# Antibody changes against a nuclear transport factor 2 family protein

The target is a nuclear transport factor 2 family protein from Loigolactobacillus: MNKAQATQFMTVLYRDVMSRFALDKLDQYFTSNYLQTTNGQQLNYSQVKQHLANLQQNLDHLVFSYFHDVVFDEATQTITVAYQLTATQHNGHQALAEVISIFTFTNDKLSRCHELIIPLMQDDRSFIDLATK

The starting antibody Fv, numbered sequentially along each chain: VH: EVQLVESGGGLVQPGKSLKLSCEASGFTFSDYAMHWVRQAPGRGLESVAYITSDSDKIKYADAVKGRFTVSRDNAKNLLFLQMNILKSEDTAMYYCARLGSKSSYWGQGTMVTVSS VL: DIQMTQSPSSLPASLGDRVTINCQASQDFGSFVNWYQQKPGKAPKLLIYYADKLADGVPSRFSGSGSGRDSSFTISSLESEDIGSYYCQQYVELPRTFGPGTKLEIK

Folding the sequences together gives this model.
């Protein structure tokens, strides 16, 4: 992929799949051996899919900002995206976080991610806690 | 089945007060944020008030700030709207609503008429 | 608060017509917009969520589209039961805000 293609891939993934909890479409974007490290916790593809299902159950909706920073290295097929997310629960409470995610493509799908999620609101519960329960 | 039933509407003079109630059933009321939405005769829908399940966060429309107070009693499954210093422009059908991204539940509304 | 506008405010149409209603916001709402139908004397009913998804039990002649600051709502072939008012609502941020409405009438 080039930078324009990789950026478009990530934009479509977040806008059309992640924000809408379209779990049946994840296979189009991720390899079966996908591995993610989020705040030091390692998850395989099955576990990531389950965490998204838990978010879908616990949240009313989840808003991803546009990517305010994008860095792409064509030689390593690696894209870094930075954005904010806002999670709104059915009870009306919101959690806000800044996210930096580094993704690696293999055969035009995501095979690996290393990310940090930093809560921006001092609430009782963070987005990470909702996702991991 | 989710049910929302408003009450407490009526005819009231400008400058007076009125308290609306909404009784909820068919769902765990204490798990949900709730909304008051009003509609003036022949006019559109206007959000009035929003309250989190634990009353920790509350939002009001600019037109009612300082005059209206939303509250809830989770033990009794009741939502309230205290309306003070009523104006003729507050004349509307008032709906109790549970608004979600994929669903919405509304009561039948209670009519408030503010007229001298 | 995010300000919503709708056009047209009133729409006379004939049975079988294709009808389109537009909604615009003061800020980007992504796809976080719902469309409601309100028939005379009734509470509003959710038709479209996430800008383009049909709510359960809603006929396929109804559709929505859009993202960013603009959304549109379409009835592919108007039926007599579709008479009423239509409202967009953003929920990207609190408070949720409605558009001013479009009154759909048979001419």
């Amino acid at each position: 992929m080039n930078k324009a293609q990789a950026t478009q891939f990530m934009t479509v993934l977040y806008r059309d799949v992640m924000s809408r909890f379209a779990l049946d479409k994840l296979d189009q974007y991720f390899t079966s051996n996908y591995l993610q490290t989020t705040n030091g916790q390692q998850l395989n593809y099955s576990q990531v899919k389950q965490h998204l299902a838990n978010l879908q159950q616990n949240l009313d909706h989840l808003v991803f900002s546009y990517f305010h920073d994008v860095v792409f290295d064509e030689a390593t097929q690696t894209i870094t995206v930075a954005y904010q997310l806002t999670a709104t629960q059915h009870n009306g409470h919101q959690a806000l976080a800044e996210v930096i995610s580094i993704f690696t493509f293999t055969n035009d799908k995501l095979s690996r991610c290393h990310e940090l999620i930093i809560p921006l609101m001092q609430d009782d519960r963070s987005f990470i806690d909702l996702a991991t329960k | 089945e989710v049910q929302l039933v408003e009450s407490g509407g009526g005819l009231v003079q400008p400058g007076k007060s009125l308290k609306l109630s909404c009784e909820a059933s068919g769902f765990t009321f204490s798990d949900y944020a709730m909304h008051w939405v009003r509609q003036a005769p022949g006019r559109g829908l206007e959000s009035v008030a929003y309250i989190t399940s634990d009353s920790d966060k509350i939002k009001y429309a600019d037109a009612v700030k300082g005059r209206f107070t939303v509250s809830r009693d989770n033990a009794k499954n009741l939502l309230f709207l205290q309306m003070n210093i009523l104006k003729s422009e507050d004349t509307a059908m008032y709906y109790c609503a549970r608004l979600g991204s994929k669903s919405s539940y509304w009561g039948q509304g209670t009519m408030v008429t503010v007229s001298s | 608060d995010i300000q919503m506008t709708q056009s047209p405010s009133s729409l006379p149409a004939s049975l079988g017509d294709r009808v389109t209603i537009n909604c615009q916001a003061s800020q980007d709402f992504g796809s976080f917009v719902n469309w409601y139908q309100q028939k005379p004397g009734k509470a509003p009913k959710l038709l479209i969520y996430y800008a383009d998804k049909l709510a359960d039990g809603v006929p396929s002649r109804f559709s929505g589209s859009g993202s960013g600051r603009d959304s549109s709502f379409t009835i592919s072939s108007l039926e007599s039961e579709d008479i009423g008012s239509y409202y967009c609502q953003q929920y990207v941020e609190l408070p949720r805000t409605f558009g001013p409405g479009t009154k759909l009438e048979i001419k």

All structures and outcomes here come from computed predictions, not measurements.

## CDR-H3 and the light-chain loops

What does heavy-chain S101A with light-chain R96I do to binding? It is predicted to bind far more weakly than the parent, the best design so far, which is kept. Both original residues hold target D60: S101 in CDR-H3 through hydrogen bonds, and R96 in CDR-L3 through a salt bridge. The mutant cannot be placed reliably on the target. Nonpolar replacements probably leave that carboxylate short of partners, though neither change is tested alone.

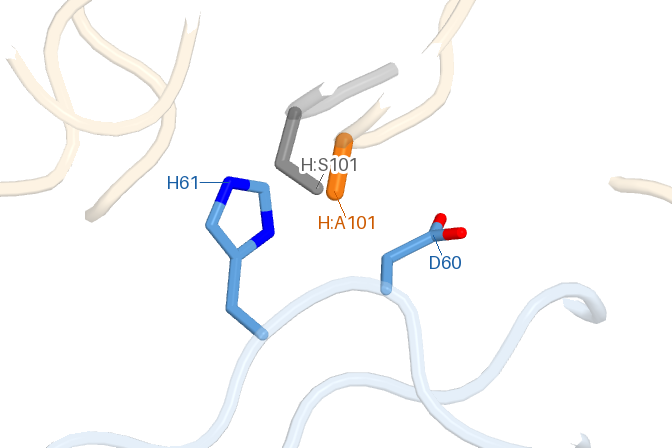
Heavy-chain S101A near target D60 and H61, with the old side chain gray, the new one orange and the target blue. Throughout, dashed lines are the polar contacts of just the one model drawn; some don't hold up in repeat predictions, and the text doesn't count them.

How would you rate light-chain G30Y/L94A? Most likely harmful to predicted binding, so the parent stays. In CDR-L1, Y30 reaches target V63, where glycine made no lasting contact. However, light-chain V92 loses its own contact with V63, and A94 in CDR-L3 gives up leucine's faint touch on target G92 and Q94. The losses may outweigh the gain.

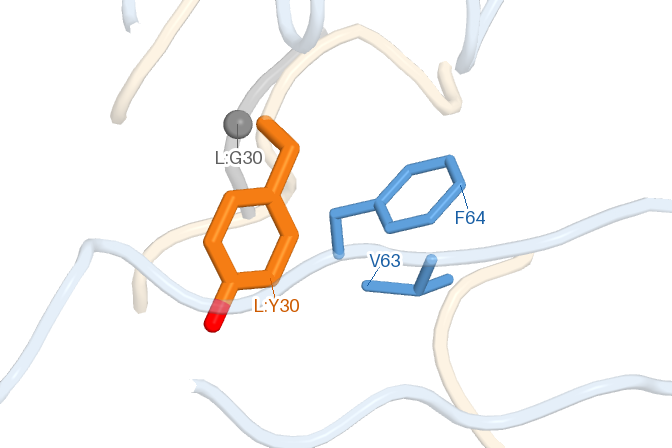
Light-chain G30Y near target V63 and F64.

## CDR-H2 and CDR-L2

Is heavy-chain D54S a stronger or weaker binder than the parent? Stronger, by prediction, and it becomes the new parent. In CDR-H2, serine keeps aspartate's hydrogen bond to target H93, though not its packing. Heavy-chain D56 gains a hydrogen bond to H93, and heavy-chain K57 now lies against target D123 in a salt bridge. Removing one of two neighboring negative charges may let the loop settle better.

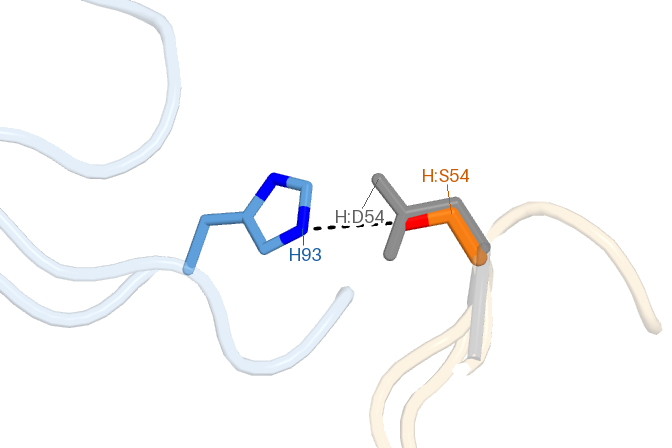
Heavy-chain D54S beside target H93.

How does light-chain Y50W stack up against the parent? Roughly level in predicted binding, and it is not kept. Either aromatic ring at this CDR-L2 position rests against target R20. The tryptophan adds a hydrogen bond from its backbone to R20, while heavy-chain K57 loses packing with target D123. The larger ring seems tolerated without offering an advantage.

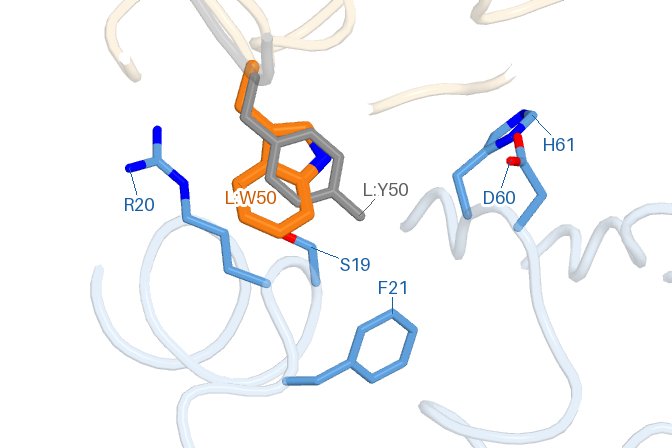
Light-chain Y50W among target S19, R20, F21, D60 and H61.

Is a colleague right that heavy-chain S53T binds more poorly than the parent? Yes, far more poorly in the prediction, and it is dropped. S53 in CDR-H2 nestles against target N91, and their backbones share a hydrogen bond. With threonine, no dependable binding arrangement emerges. Its extra methyl group, branching next to the backbone, may crowd this close approach.

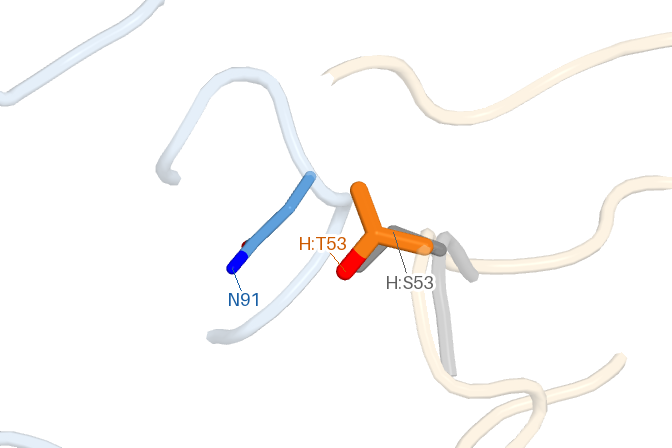
Heavy-chain S53T, overlaid on the parent's pose, beside target N91.

## The heavy-chain loops along target D60, H90 and N91

What happens to binding with heavy-chain G100Y/S101R? Predicted binding falls sharply, and the parent stays. In CDR-H3, G100 only grazes target D60, while S101 hydrogen-bonds to it. The mutant's position on the target is uncertain. Arginine could in principle pair with D60, but two large side chains probably overfill the space.

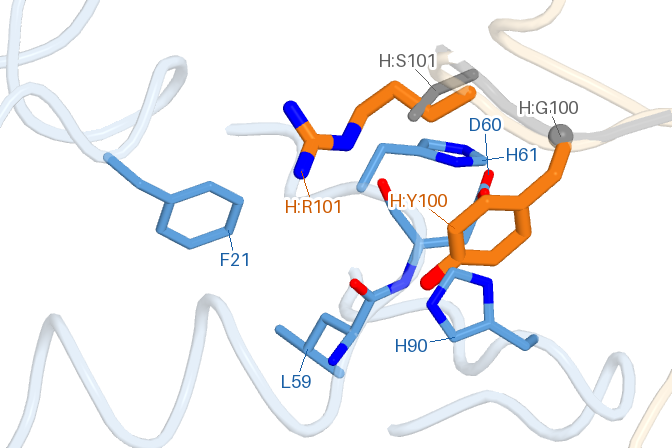
Heavy-chain G100Y/S101R, overlaid on the parent's pose, near target F21, L59, D60, H61 and H90.

How should heavy-chain Y32M/S101G be rated? Most likely very harmful to predicted binding, and it is set aside. The pair removes the CDR-H1 ring that leans on target H90 and the serine side chain at target D60, and no trustworthy complex results. Methionine lacks a flat face for histidine, and glycine may loosen CDR-H3, so either could be responsible.

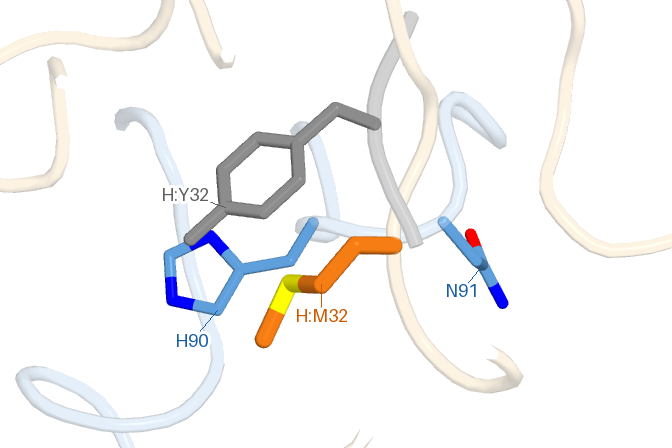
Heavy-chain Y32M near target H90 and N91.

Does heavy-chain G100K bind more strongly or more weakly than the parent? Much more weakly, as modelled, so the parent stays. Where glycine skimmed target D60, lysine lies against target H90 and forms no salt bridge with D60. Light-chain D28 gains a salt bridge with target R15, and light-chain S31 a hydrogen bond to target R20. These gains do not explain the drop; a long side chain may simply fit CDR-H3 poorly.

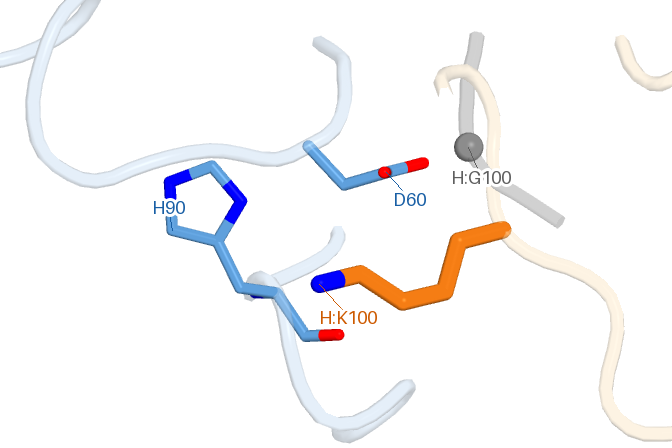
Heavy-chain G100K near target D60 and H90.

Where does heavy-chain S53G stand against the parent? About even in predicted binding, and it is not adopted. Glycine loses serine's packing against target N91 but preserves the backbone hydrogen bond, and light-chain S31 gains a hydrogen bond to target R20. Taken with S53T, this suggests that position 53 mainly needs to be small enough for the backbones to meet.

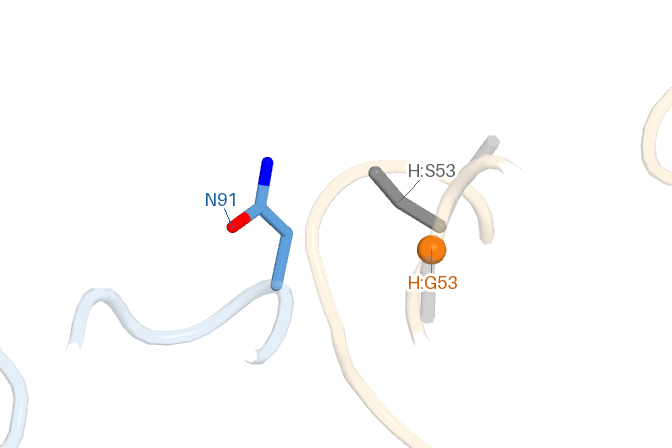
Heavy-chain S53G beside target N91.

## CDR-L1 and CDR-H3

Is it true that light-chain G30Y/S31H binds more poorly than the parent? No, it is predicted to bind more strongly, and it becomes the parent. Y30 spreads across target V63, S65 and Y66, a surface glycine left unused. Serine at 31 only brushed target R15 and R20, whereas histidine hydrogen-bonds to target S19 and lies against R20. The larger rings seem to extend the interface. G30Y also appeared in a weaker mutant, alongside L94A, so the credit here belongs to the pair.

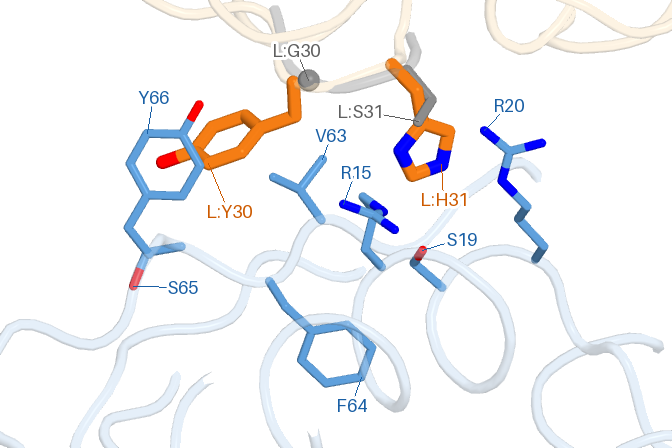
Light-chain G30Y/S31H near target R15, S19, R20, V63, F64, S65 and Y66.

What does heavy-chain K102R with light-chain F32L do to binding? It weakens predicted binding, and the parent stays. In CDR-H3, lysine hardly reached target Q56, while arginine hydrogen-bonds to the target backbone at Q56, L59 and D60. In CDR-L1, leucine keeps phenylalanine's contacts with target H61 and V63 but misses L62. Light-chain Y91 also loses its hydrogen bond to H61, and light-chain V92 its contact with V63. A poorer fit along this strand may outweigh the new bonds, though the two changes cannot be separated.

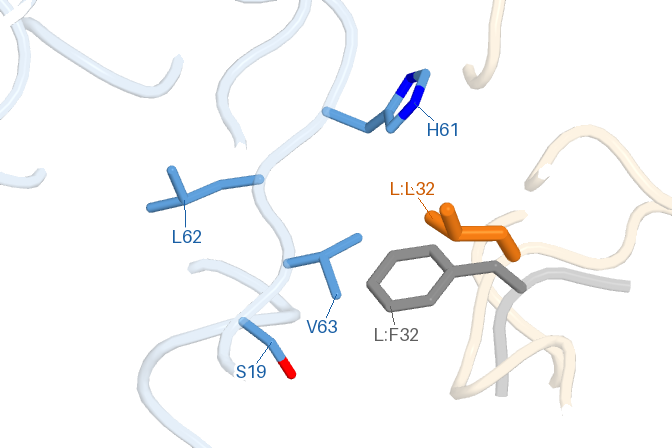
Light-chain F32L near target S19, H61, L62 and V63.

## The heavy-chain loops around target H90 and H93

How would you rate heavy-chain D56S? Very harmful to predicted binding, most likely, and it is discarded. D56 in CDR-H2 both touches and hydrogen-bonds to target H93, and with serine the complex cannot be modelled with confidence. Serine may be too short, or the negative charge may matter now that heavy-chain D54 is gone. The same substitution can fare very differently two residues apart.

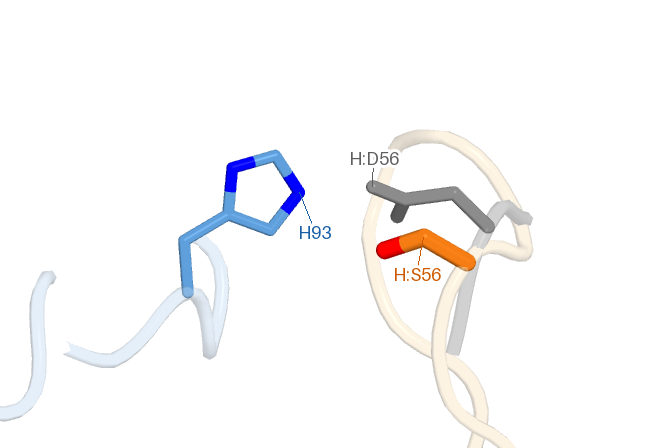
Heavy-chain D56S beside target H93.

Is heavy-chain A33H stronger or weaker than the parent? Far weaker in predicted binding, so the parent stays. A33 in CDR-H1 forms a backbone-to-backbone hydrogen bond with target H90, and the histidine mutant finds no reliable placement. A ring probably cannot fit where the two chains run so close.

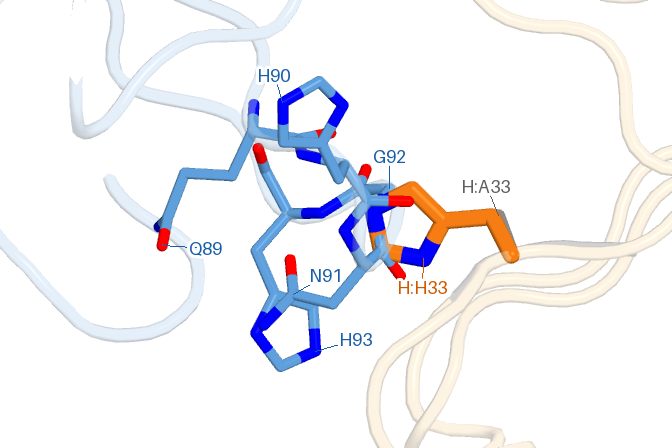
Heavy-chain A33H, overlaid on the parent's pose, near target Q89, H90, N91, G92 and H93.

How does heavy-chain I58K/G100L compare with the parent? It falls behind in predicted binding and is not kept. Position 58 in CDR-H2 makes no consistent target contact with either residue. Unlike glycine, L100 presses against target D60 and H90, while heavy-chain S101 trades its packing on D60 for another hydrogen bond to it. Leucine may displace CDR-H3, in keeping with the other bulky residues tried there, although I58K could contribute.

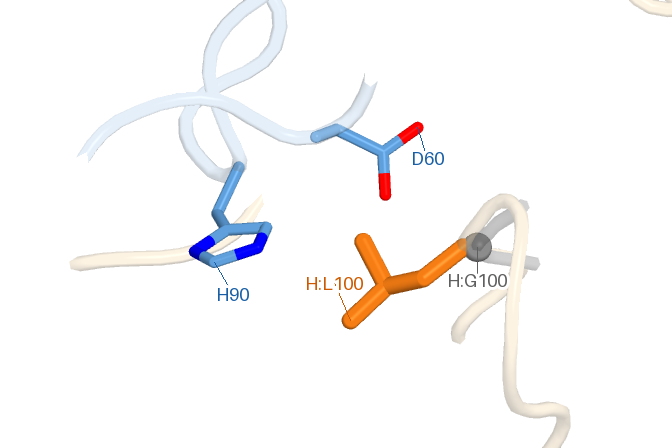
Heavy-chain G100L near target D60 and H90.

## CDR-L2 beside target R20

A colleague expects light-chain K53T to bind more poorly than the parent; is that so? No, predicted binding is stronger, and the change is kept. Lysine has no stable target contact in the parent, and threonine only grazes target R20, so direct contacts explain little. In the starting design, however, K53 sat close to R20, which suggests that removing its positive charge eases repulsion.

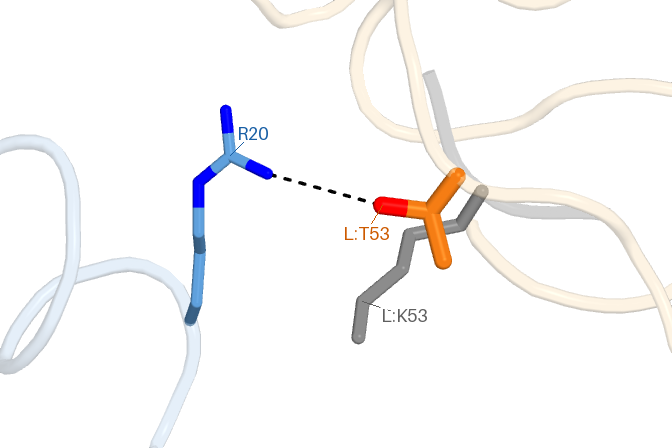
Light-chain K53T near target R20.

## The whole interface

The best design combines heavy-chain D54S with light-chain G30Y/S31H/K53T. It has a confidently modelled interface and is predicted to bind far better than the starting design.

Its sequence is: VH: EVQLVESGGGLVQPGKSLKLSCEASGFTFSDYAMHWVRQAPGRGLESVAYITSSSDKIKYADAVKGRFTVSRDNAKNLLFLQMNILKSEDTAMYYCARLGSKSSYWGQGTMVTVSS VL: DIQMTQSPSSLPASLGDRVTINCQASQDFYHFVNWYQQKPGKAPKLLIYYADTLADGVPSRFSGSGSGRDSSFTISSLESEDIGSYYCQQYVELPRTFGPGTKLEIK

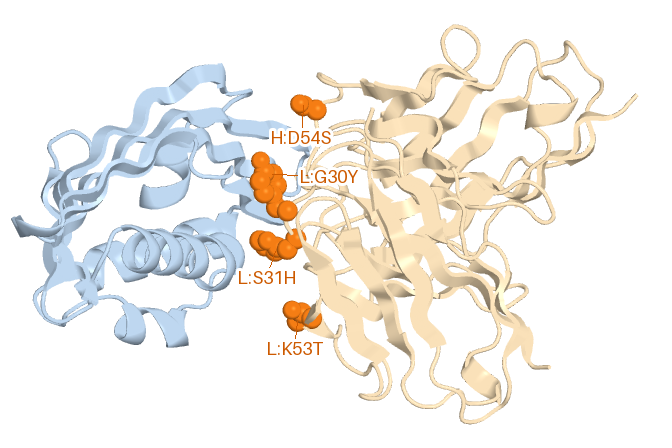
The final complex, with the target pale blue, the binder pale orange and the side chains that differ from the start shown as orange spheres.

Along target H90 to H93, the predictions favor close backbone pairing, with alanine at heavy-chain 33 and serine or glycine at 53. They favor serine at heavy-chain 54 and aspartate at 56 for target H93, with heavy-chain K57 reaching target D123. At target D60, the favored designs keep heavy-chain G100 small and retain the polar partners heavy-chain S101 and light-chain R96. They also keep heavy-chain Y32 against target H90, though the changes at 32, 96 and 101 were only tried in pairs.

On the light chain, the predictions favor rings at 30, 31 and 32, covering target H61 to Y66 and reaching S19. Target R20 is best met by an aromatic residue at light-chain 50, the acidic D52 and an uncharged residue at 53. They disfavor bulk at heavy-chain 33, 53 and 100, loss of the polar partners of target D60 and H93, and lysine beside target R20.